Client: The chemical problem here is a mixed surface. An oily patch built around valine, tryptophan, proline and isoleucine lies beside serine, aspartate, lysine and histidine. A binder has to cover the first group without leaving the second poorly matched. The target is a Cro/Cl family transcriptional regulator from Hyphomicrobiales, and the starting binder is a nanobody.
Target sequence: MLIMNTIKDLFEDLGGTGAVARIISVKHSAASEMRRRGSIPVKYWPAIIAEASARELSVDSDTLVAMHVSNAETAA
Starting nanobody sequence: QVQLQESGGGLVQAGGSLRLSCAASGSISSSDYVGWYRQAPGKQREFVAISHDDDTGYAGSVKGRFTISRDNAKNTVYLQMNSLEPEDTAVYYCNVFIGREFYWGQGTQVTVSA

Computed backbone of the complex, before any changes:
């Protein structure tokens, strides 16, 4: 199991770009752009957090912040 | 170092409203992440709301009832809580991410009676 340190890792663990697009109810092209930029607008975070919890992945808003701005919790 | 002070908690009847405030000792910009979490007795801390770049997100259980906002001139973050239910009873914490560090408040108790 990969440790989720980046937005790209998050996309992979949720099942890829198409899966993320369905989770947050956006077009595939919008999800693809979010993955490329490494940035998900916070309005989509609740759906990601809920789905990650259902899949027993440890994702909360503080982990999402860390993925966006570098992994501050593990940057020693 | 940034210090956060929550206020506005208390006892309220179901259906009522409260506004929580979180005063920061330093400047908060729209590009800083600010949020609210809550923790009920015997439960894990739960995400409530987040704000960044004038965009907002809410946990499904509070969407439509709670509103996160901020006043940049006062370095203060707010949580307006309407239509409160007993299940909203918890200690509420504000948090900010500034300068690559998370800062948390001490928490304010919200108790919603049936």
């Amino acid at each position: 199991m990969l440790i989720m340190n980046t937005i790209k890792d998050l996309f992979e663990d949720l099942g890829g770009t198409g899966a993320v697009a369905r989770i947050i109810s956006v077009k595939h092209s919008a999800a693809s752009e979010m993955r490329r930029r490494g940035s998900i607008p916070v309005k989509y975070w609740p759906a990601i957090i809920a789905e990650a919890s259902a899949r027993e992945l440890s994702v909360d808003s503080d982990t999402l912040v860390a993925m966006h701005v570098s992994n501050a919790e593990t940057a020693a | 170092q940034v210090q956060l002070q929550e206020s506005g908690g208390g006892l309220v009847q179901a259906g009522g409203s409260l506004r929580l405030s979180c005063a920061a000792s330093g400047s908060i910009s729209s590009s800083d992440y600010v949020g609210w979490y809550r923790q009920a007795p015997g439960k894990q801390r739960e995400f409530v709301a987040i704000s960044h770049d004038d965009d907002t997100g809410y946990a499904g259980s509070v969407k439509g009832r709670f509103t996160i906002s901020r006043d940049n001139a006062k370095n203060t973050v707010y949580l307006q809580m309407n239509s409160l239910e007993p299940e909203d009873t918890a200690v509420y914490y504000c948090n900010v991410f500034i300068g690559r560090e998370f800062y948390w408040g001490q928490g304010t108790q919200v108790t919603v009676s049936a």

Consultant: Structures and outcomes alike come from a prediction model; nothing here has been measured. Residues are numbered sequentially along each chain. In the starting pose, the binder's Tyr33 (CDR1) and Ile50 (CDR2) cover the target's Val42 and Trp45, while Phe47 (framework) packs against Pro46, Ile49 and Ser61. In CDR3, Phe97 and Phe102 reach Val65. Among the polar contacts, Arg45 forms a salt bridge with target Asp62, and Tyr37 hydrogen-bonds to Ser61.

Client: Take Y33V with I50R, one edit in CDR1 and one in CDR2. How does that variant fare?

Consultant: It is predicted to destabilize the complex severely, so the template stays. Tyr33 had packed on target Val42, Trp45 and Val65, and Ile50 on Val42 and Trp45. The model no longer places the variant reliably, so its new contacts can't be read. A likely reason is that arginine brings charge to an oily spot while valine gives up an aromatic ring, but the two effects can't be separated.

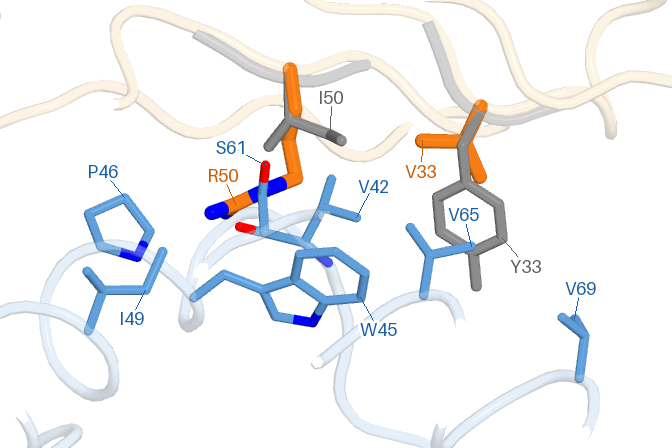
Y33V and I50R, new side chains in orange over the old ones in gray, laid onto the earlier pose beside target residues in blue, including Val42, Trp45 and Val65. Only one of the repeated predictions is pictured each time, with dashes for its possible hydrogen bonds; the text counts only contacts that most of the models share.

Client: Next, Y33F with H52V, the second edit being in CDR2.

Consultant: Predicted affinity falls, and the template is unchanged. Phe33 still packs on target Trp45 and Val65 but loses Val42, which Val52 continues to cover, as His52 did. Elsewhere, the binder's Asp55 loses its packing on Lys43 and its hydrogen bond to that residue's backbone. Those lost contacts may account for the drop, though neither edit can be singled out.

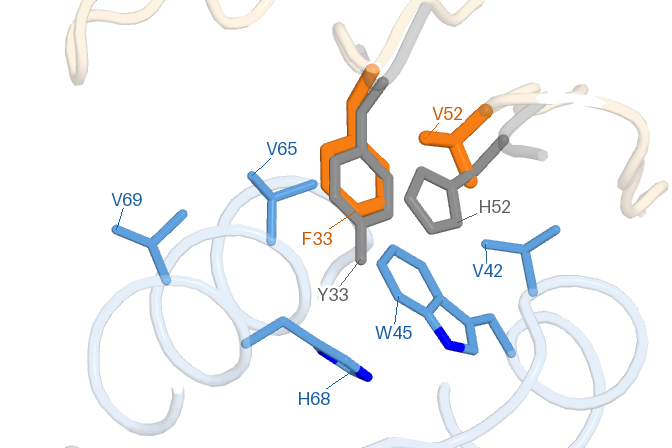
Y33F and H52V beside target residues Val42, Trp45, Val65, His68 and Val69.

Client: What about Y33F, I50M and R100Q together? Position 100 is in CDR3.

Consultant: This one scores far below the template, which is kept. Arg100 had no steady target contact, whereas Tyr33 and Ile50 both sat on Val42 and Trp45. The predicted pose is again too uncertain to interpret. Methionine is oily too, but longer and more flexible than isoleucine, which may suit the spot less well. The three edits remain entangled.

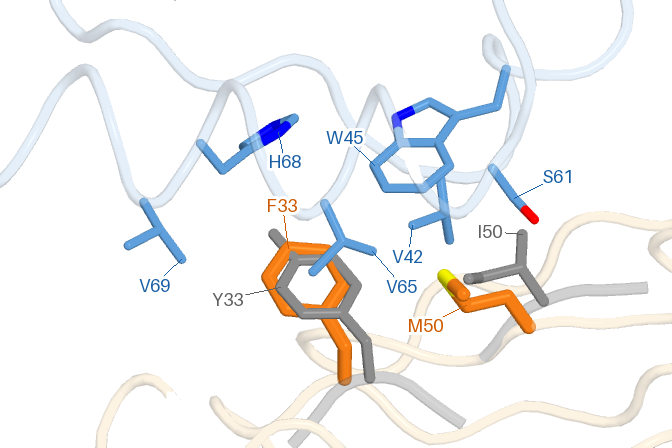
Y33F and I50M beside target residues including Val42, Trp45, Ser61 and Val65.

Client: And H52V with T56S, both in CDR2?

Consultant: There is essentially no change in predicted affinity, and the template carries on. Val52 packs on target Val42 just as His52 did, and residue 56 only grazes Val42 and Lys43 either way. Ile50 gains contact with Ser61, while Asp55 loses its contacts with Lys43. Gain and loss may roughly cancel.

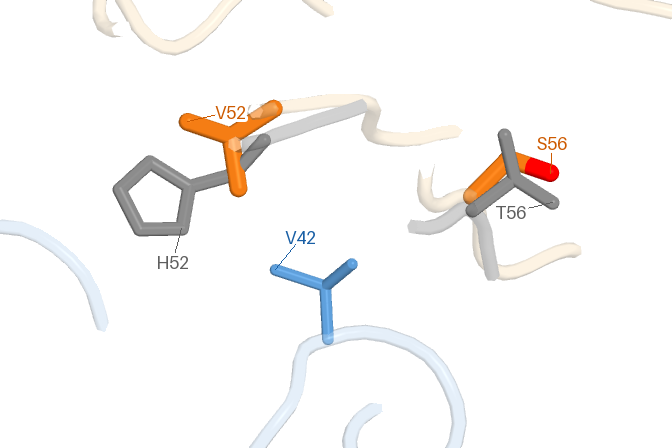
H52V and T56S beside target residue Val42.

Client: Consider Y58N alone, also in CDR2.

Consultant: It ranks level with the template, which stays. Tyr58 makes only slight contact with the target's Pro46, and so does Asn58. With so little contact at stake, a small effect is unsurprising.

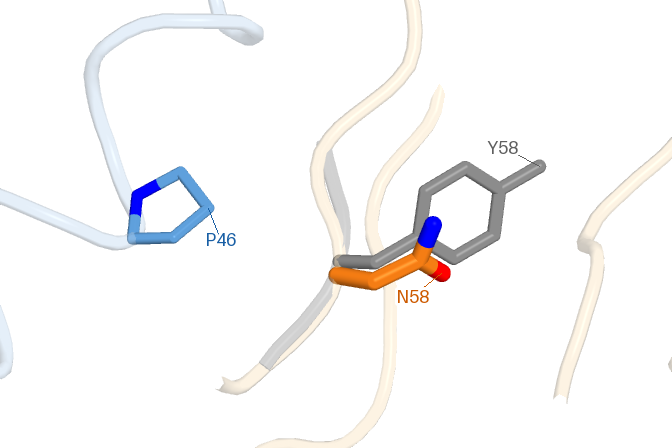
Y58N beside target residue Pro46.

Client: Now H52V, G57F and R100S, two edits in CDR2 and one in CDR3.

Consultant: The variant is expected to be a much weaker binder, and the template remains. Gly57 lightly touched target Val42, Lys43 and Pro46; His52 packed on Val42; Arg100 made no steady contact. No trustworthy pose emerges for the variant. Phenylalanine is far bulkier than glycine and may crowd this close approach, but the trio doesn't prove it.

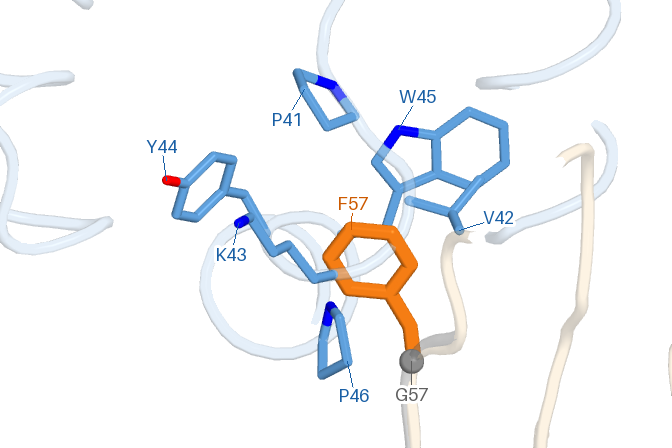
G57F laid onto the earlier pose beside target residues including Val42, Lys43, Trp45 and Pro46.

Client: Then H52K, T56S and E101Q, the last of these in CDR3.

Consultant: The trio is predicted to stabilize the complex, and it becomes the new template. Lys52 keeps the packing on target Val42, Ser56 still only brushes Val42 and Lys43, and position 101 has no steady contact before or after. These contacts don't explain the gain, and credit can't be divided among the three edits.

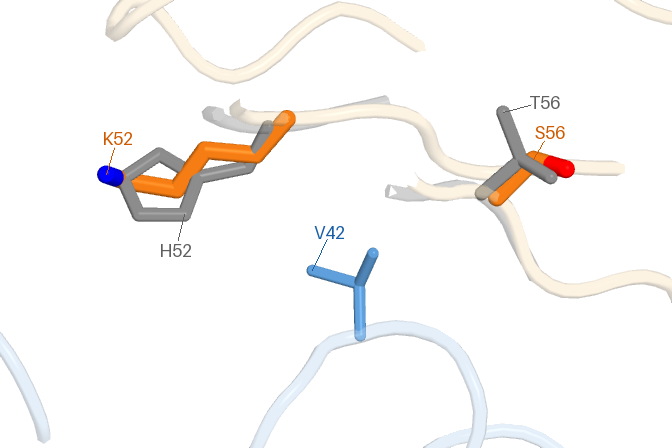
H52K and T56S beside target residue Val42.

Client: On that template, Y33F with I50K?

Consultant: It ranks far lower, so the template holds. Tyr33 and Ile50 had covered target Val42 and Trp45 together, and the variant's pose can't be trusted. Lysine probably suffers as a charged, flexible chain facing an oily surface, though Y33F came with it.

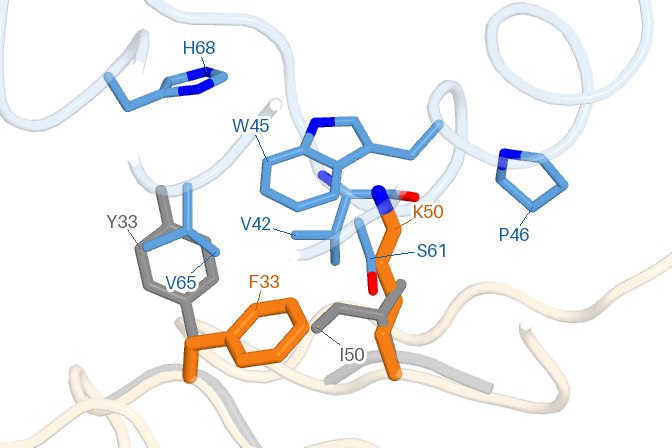
Y33F and I50K laid onto the earlier pose beside target residues including Val42, Trp45, Ser61 and Val65.

Client: Y33F again, this time with F97W in CDR3.

Consultant: The pair is expected to be a weaker binder, and it is not adopted. Yet Phe33 keeps target Val42, Trp45 and Val65 and adds His68, while Trp97 packs on Val65 and Val69 just as Phe97 did. The contacts offer no explanation for the fall.

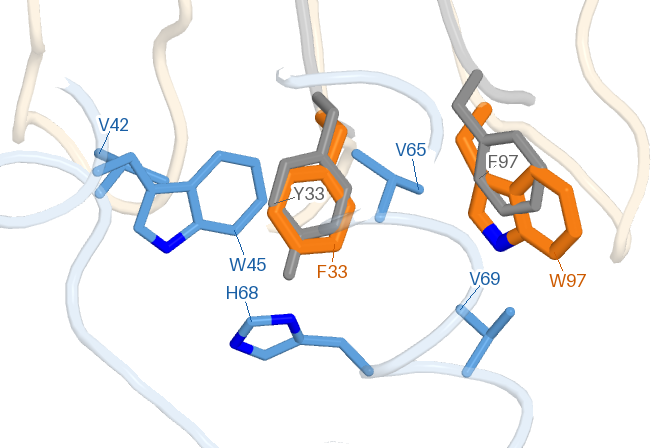
Y33F and F97W beside target residues Val42, Trp45, Val65, His68 and Val69.

Client: Y33G with G57E?

Consultant: Predicted affinity falls steeply, and the template stands. Tyr33's packing on target Val42, Trp45 and Val65 has no substitute in glycine, which lacks a side chain. Gly57 had only skimmed Val42, Lys43 and Pro46. The model gives no dependable pose, and the glutamate may share the blame.

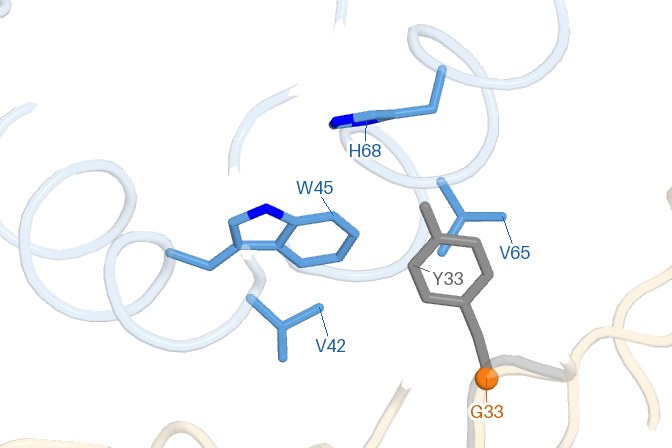
Y33G laid onto the earlier pose beside target residues Val42, Trp45, Val65 and His68.

Client: K52H and S56T would restore the original residues at those positions. Add R100G, and what happens?

Consultant: The variant scores below the template, which is retained. His52 still packs on target Val42, and Thr56 still just grazes Val42 and Lys43. The visible difference is at Arg100, whose salt bridge with target Glu73 disappears with glycine. Losing that charge pairing may contribute, but the other two edits could matter as well.

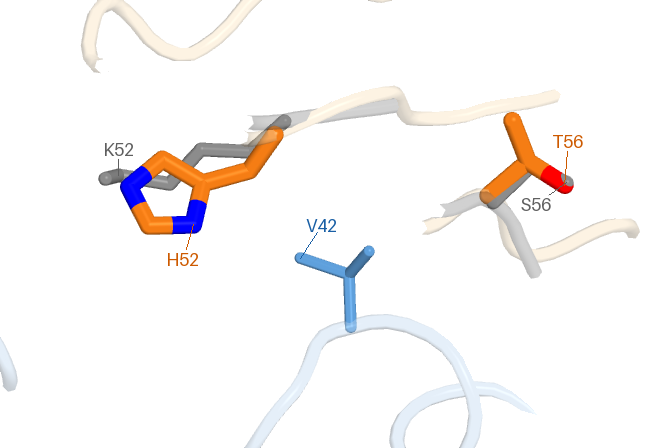
K52H and S56T beside target residue Val42.

Client: Y58F, on its own?

Consultant: This edit is predicted to stabilize the complex, and it joins the template. Phe58 touches target Pro46 as lightly as Tyr58 did, while Ile50 gains packing on Ser61. Phenylalanine lacks tyrosine's polar hydroxyl, which may suit a spot beside proline. As a single edit, it earns the credit itself.

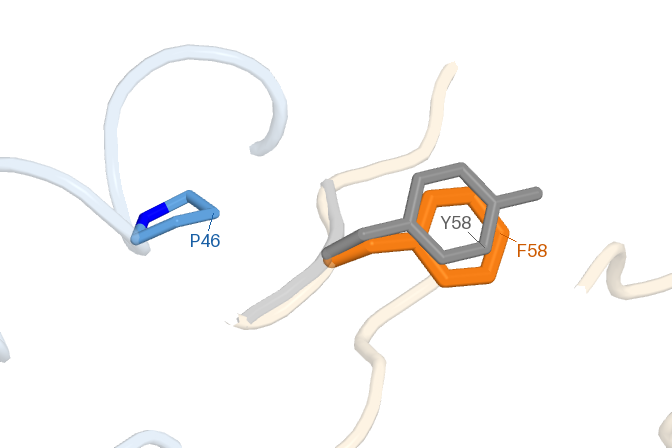
Y58F beside target residue Pro46.

Client: Y33F with N95Y, joining CDR1 and CDR3?

Consultant: The pair ranks higher and becomes the template. Phe33 keeps target Val42, Trp45 and Val65 and adds His68. Asn95 had barely met Asp62; Tyr95 packs on Ser61 and Asp62 and hydrogen-bonds to Ser61 and to the backbone of Asp62. A side chain both aromatic and polar plausibly suits this edge, but the pair alone doesn't show which edit matters.

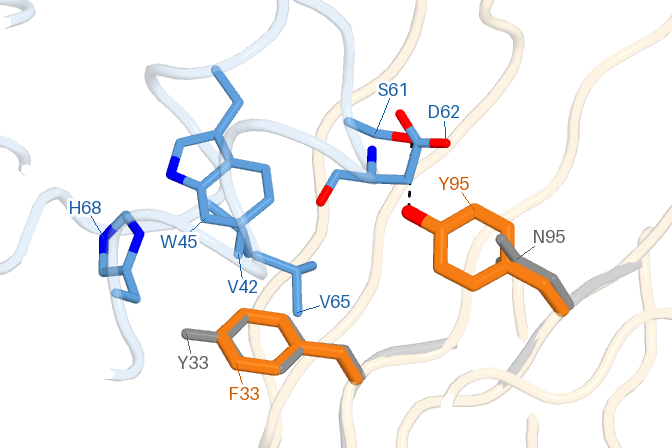
Y33F and N95Y beside target residues including Val42, Trp45, Ser61, Asp62 and His68.

Client: A59I in CDR2, with R100N in CDR3?

Consultant: Predicted affinity holds steady, and the template is left alone. Ala59's faint contact with target Pro46 is lost with isoleucine, and residue 100 has no steady contact in either form. Little was at stake at either position.

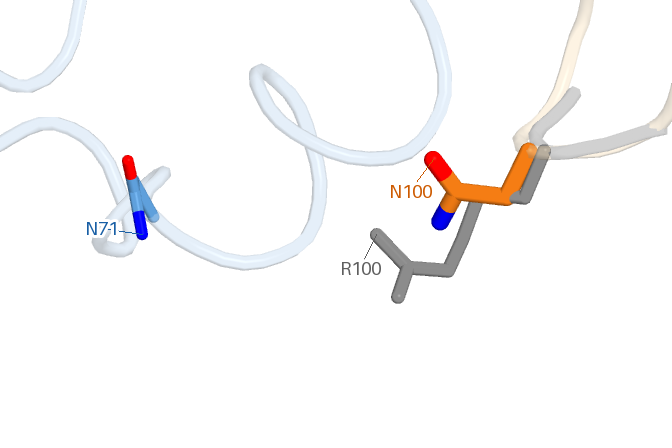
R100N beside target residue Asn71.

Client: D55I with F102M, in CDR2 and CDR3?

Consultant: The pair is predicted to destabilize the complex badly, and the template stays. Asp55 had packed on target Val42 and Lys43, and Phe102 on Asp62 and Val65. The new pose is unreliable. Isoleucine removes a negative charge near a lysine, and methionine removes a ring; either could hurt.

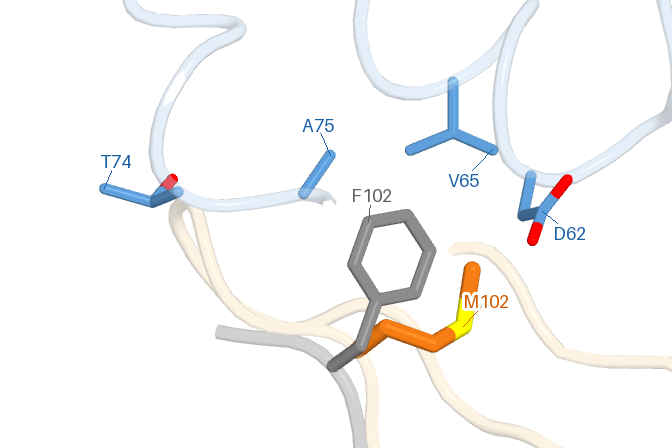
F102M laid onto the earlier pose beside target residues Asp62, Val65, Thr74 and Ala75.

Client: Y95N, with Phe33 left in place?

Consultant: It scores far below the template, so Tyr95 stays. Asn95 keeps only a faint touch on target Asp62, losing the packing and both hydrogen bonds. This isolates Tyr95 as a major contributor when Phe33 is present.

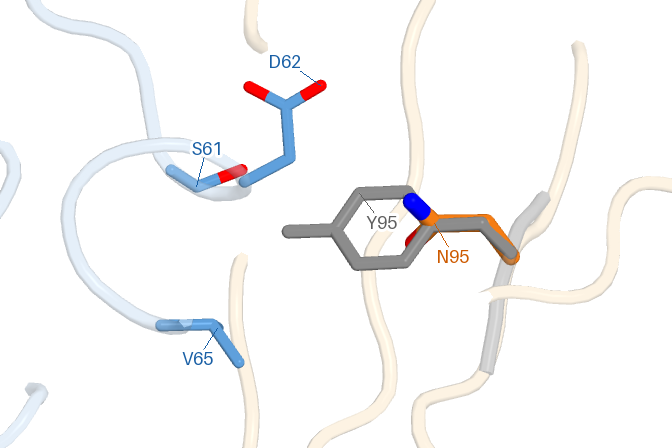
Y95N beside target residues Ser61, Asp62 and Val65.

Client: And I50F alone?

Consultant: It is expected to be a far weaker binder, and the template is kept. Ile50 had packed on target Val42, Trp45 and Ser61, and no confident pose replaces that. Phenylalanine is oily but larger, so size or shape probably matters here as well as polarity.

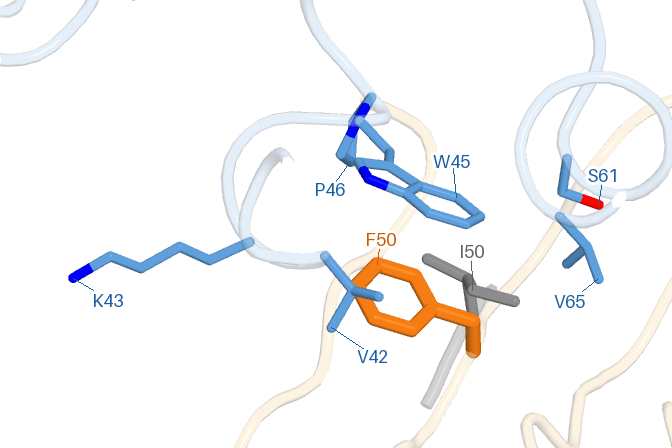
I50F laid onto the earlier pose beside target residues including Val42, Trp45, Pro46 and Ser61.

Client: Which sequence is the overall best, then?

Consultant: The template carrying Y33F, H52K, T56S, Y58F, N95Y and E101Q, which is predicted to bind far more strongly than the starting design.
Final nanobody sequence: QVQLQESGGGLVQAGGSLRLSCAASGSISSSDFVGWYRQAPGKQREFVAISKDDDSGFAGSVKGRFTISRDNAKNTVYLQMNSLEPEDTAVYYCYVFIGRQFYWGQGTQVTVSA

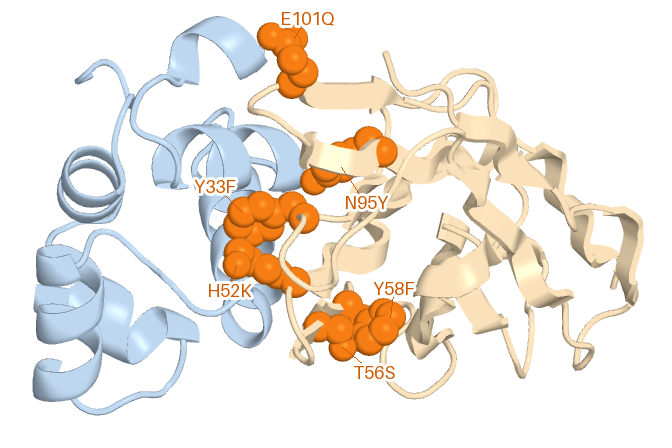
The whole final complex, with the target in pale blue, the binder in pale orange and the side chains that differ from the start as orange spheres.

Client: What does this target want from a binder?

Consultant: The predictions favor isoleucine at binder position 50, against target Val42, Trp45 and Ser61. Phenylalanine alone fails there, and arginine, lysine and methionine fail in combinations. Position 33 appears to need an aromatic ring over Val42, Trp45 and Val65; phenylalanine works alongside Tyr95, but its own benefit is unproven. Tyr95 is the clearest polar lesson: it packs on Ser61 and Asp62 while hydrogen-bonding to both.

Phe58 is favored beside Pro46. Lys52 belongs to a successful trio, so its share is uncertain. Keeping Phe97, Phe102 and Asp55 is prudent, since the edits there lost, though always in company. Arg45, which pairs with Asp60 and Asp62 in the final model, and Phe47, which covers Pro46, Ile49 and Ser61, were never varied.

What to avoid is charge or extra bulk at position 50, and loss of the ring at 33. Replacing Gly57 also looks risky, though that was never tested alone.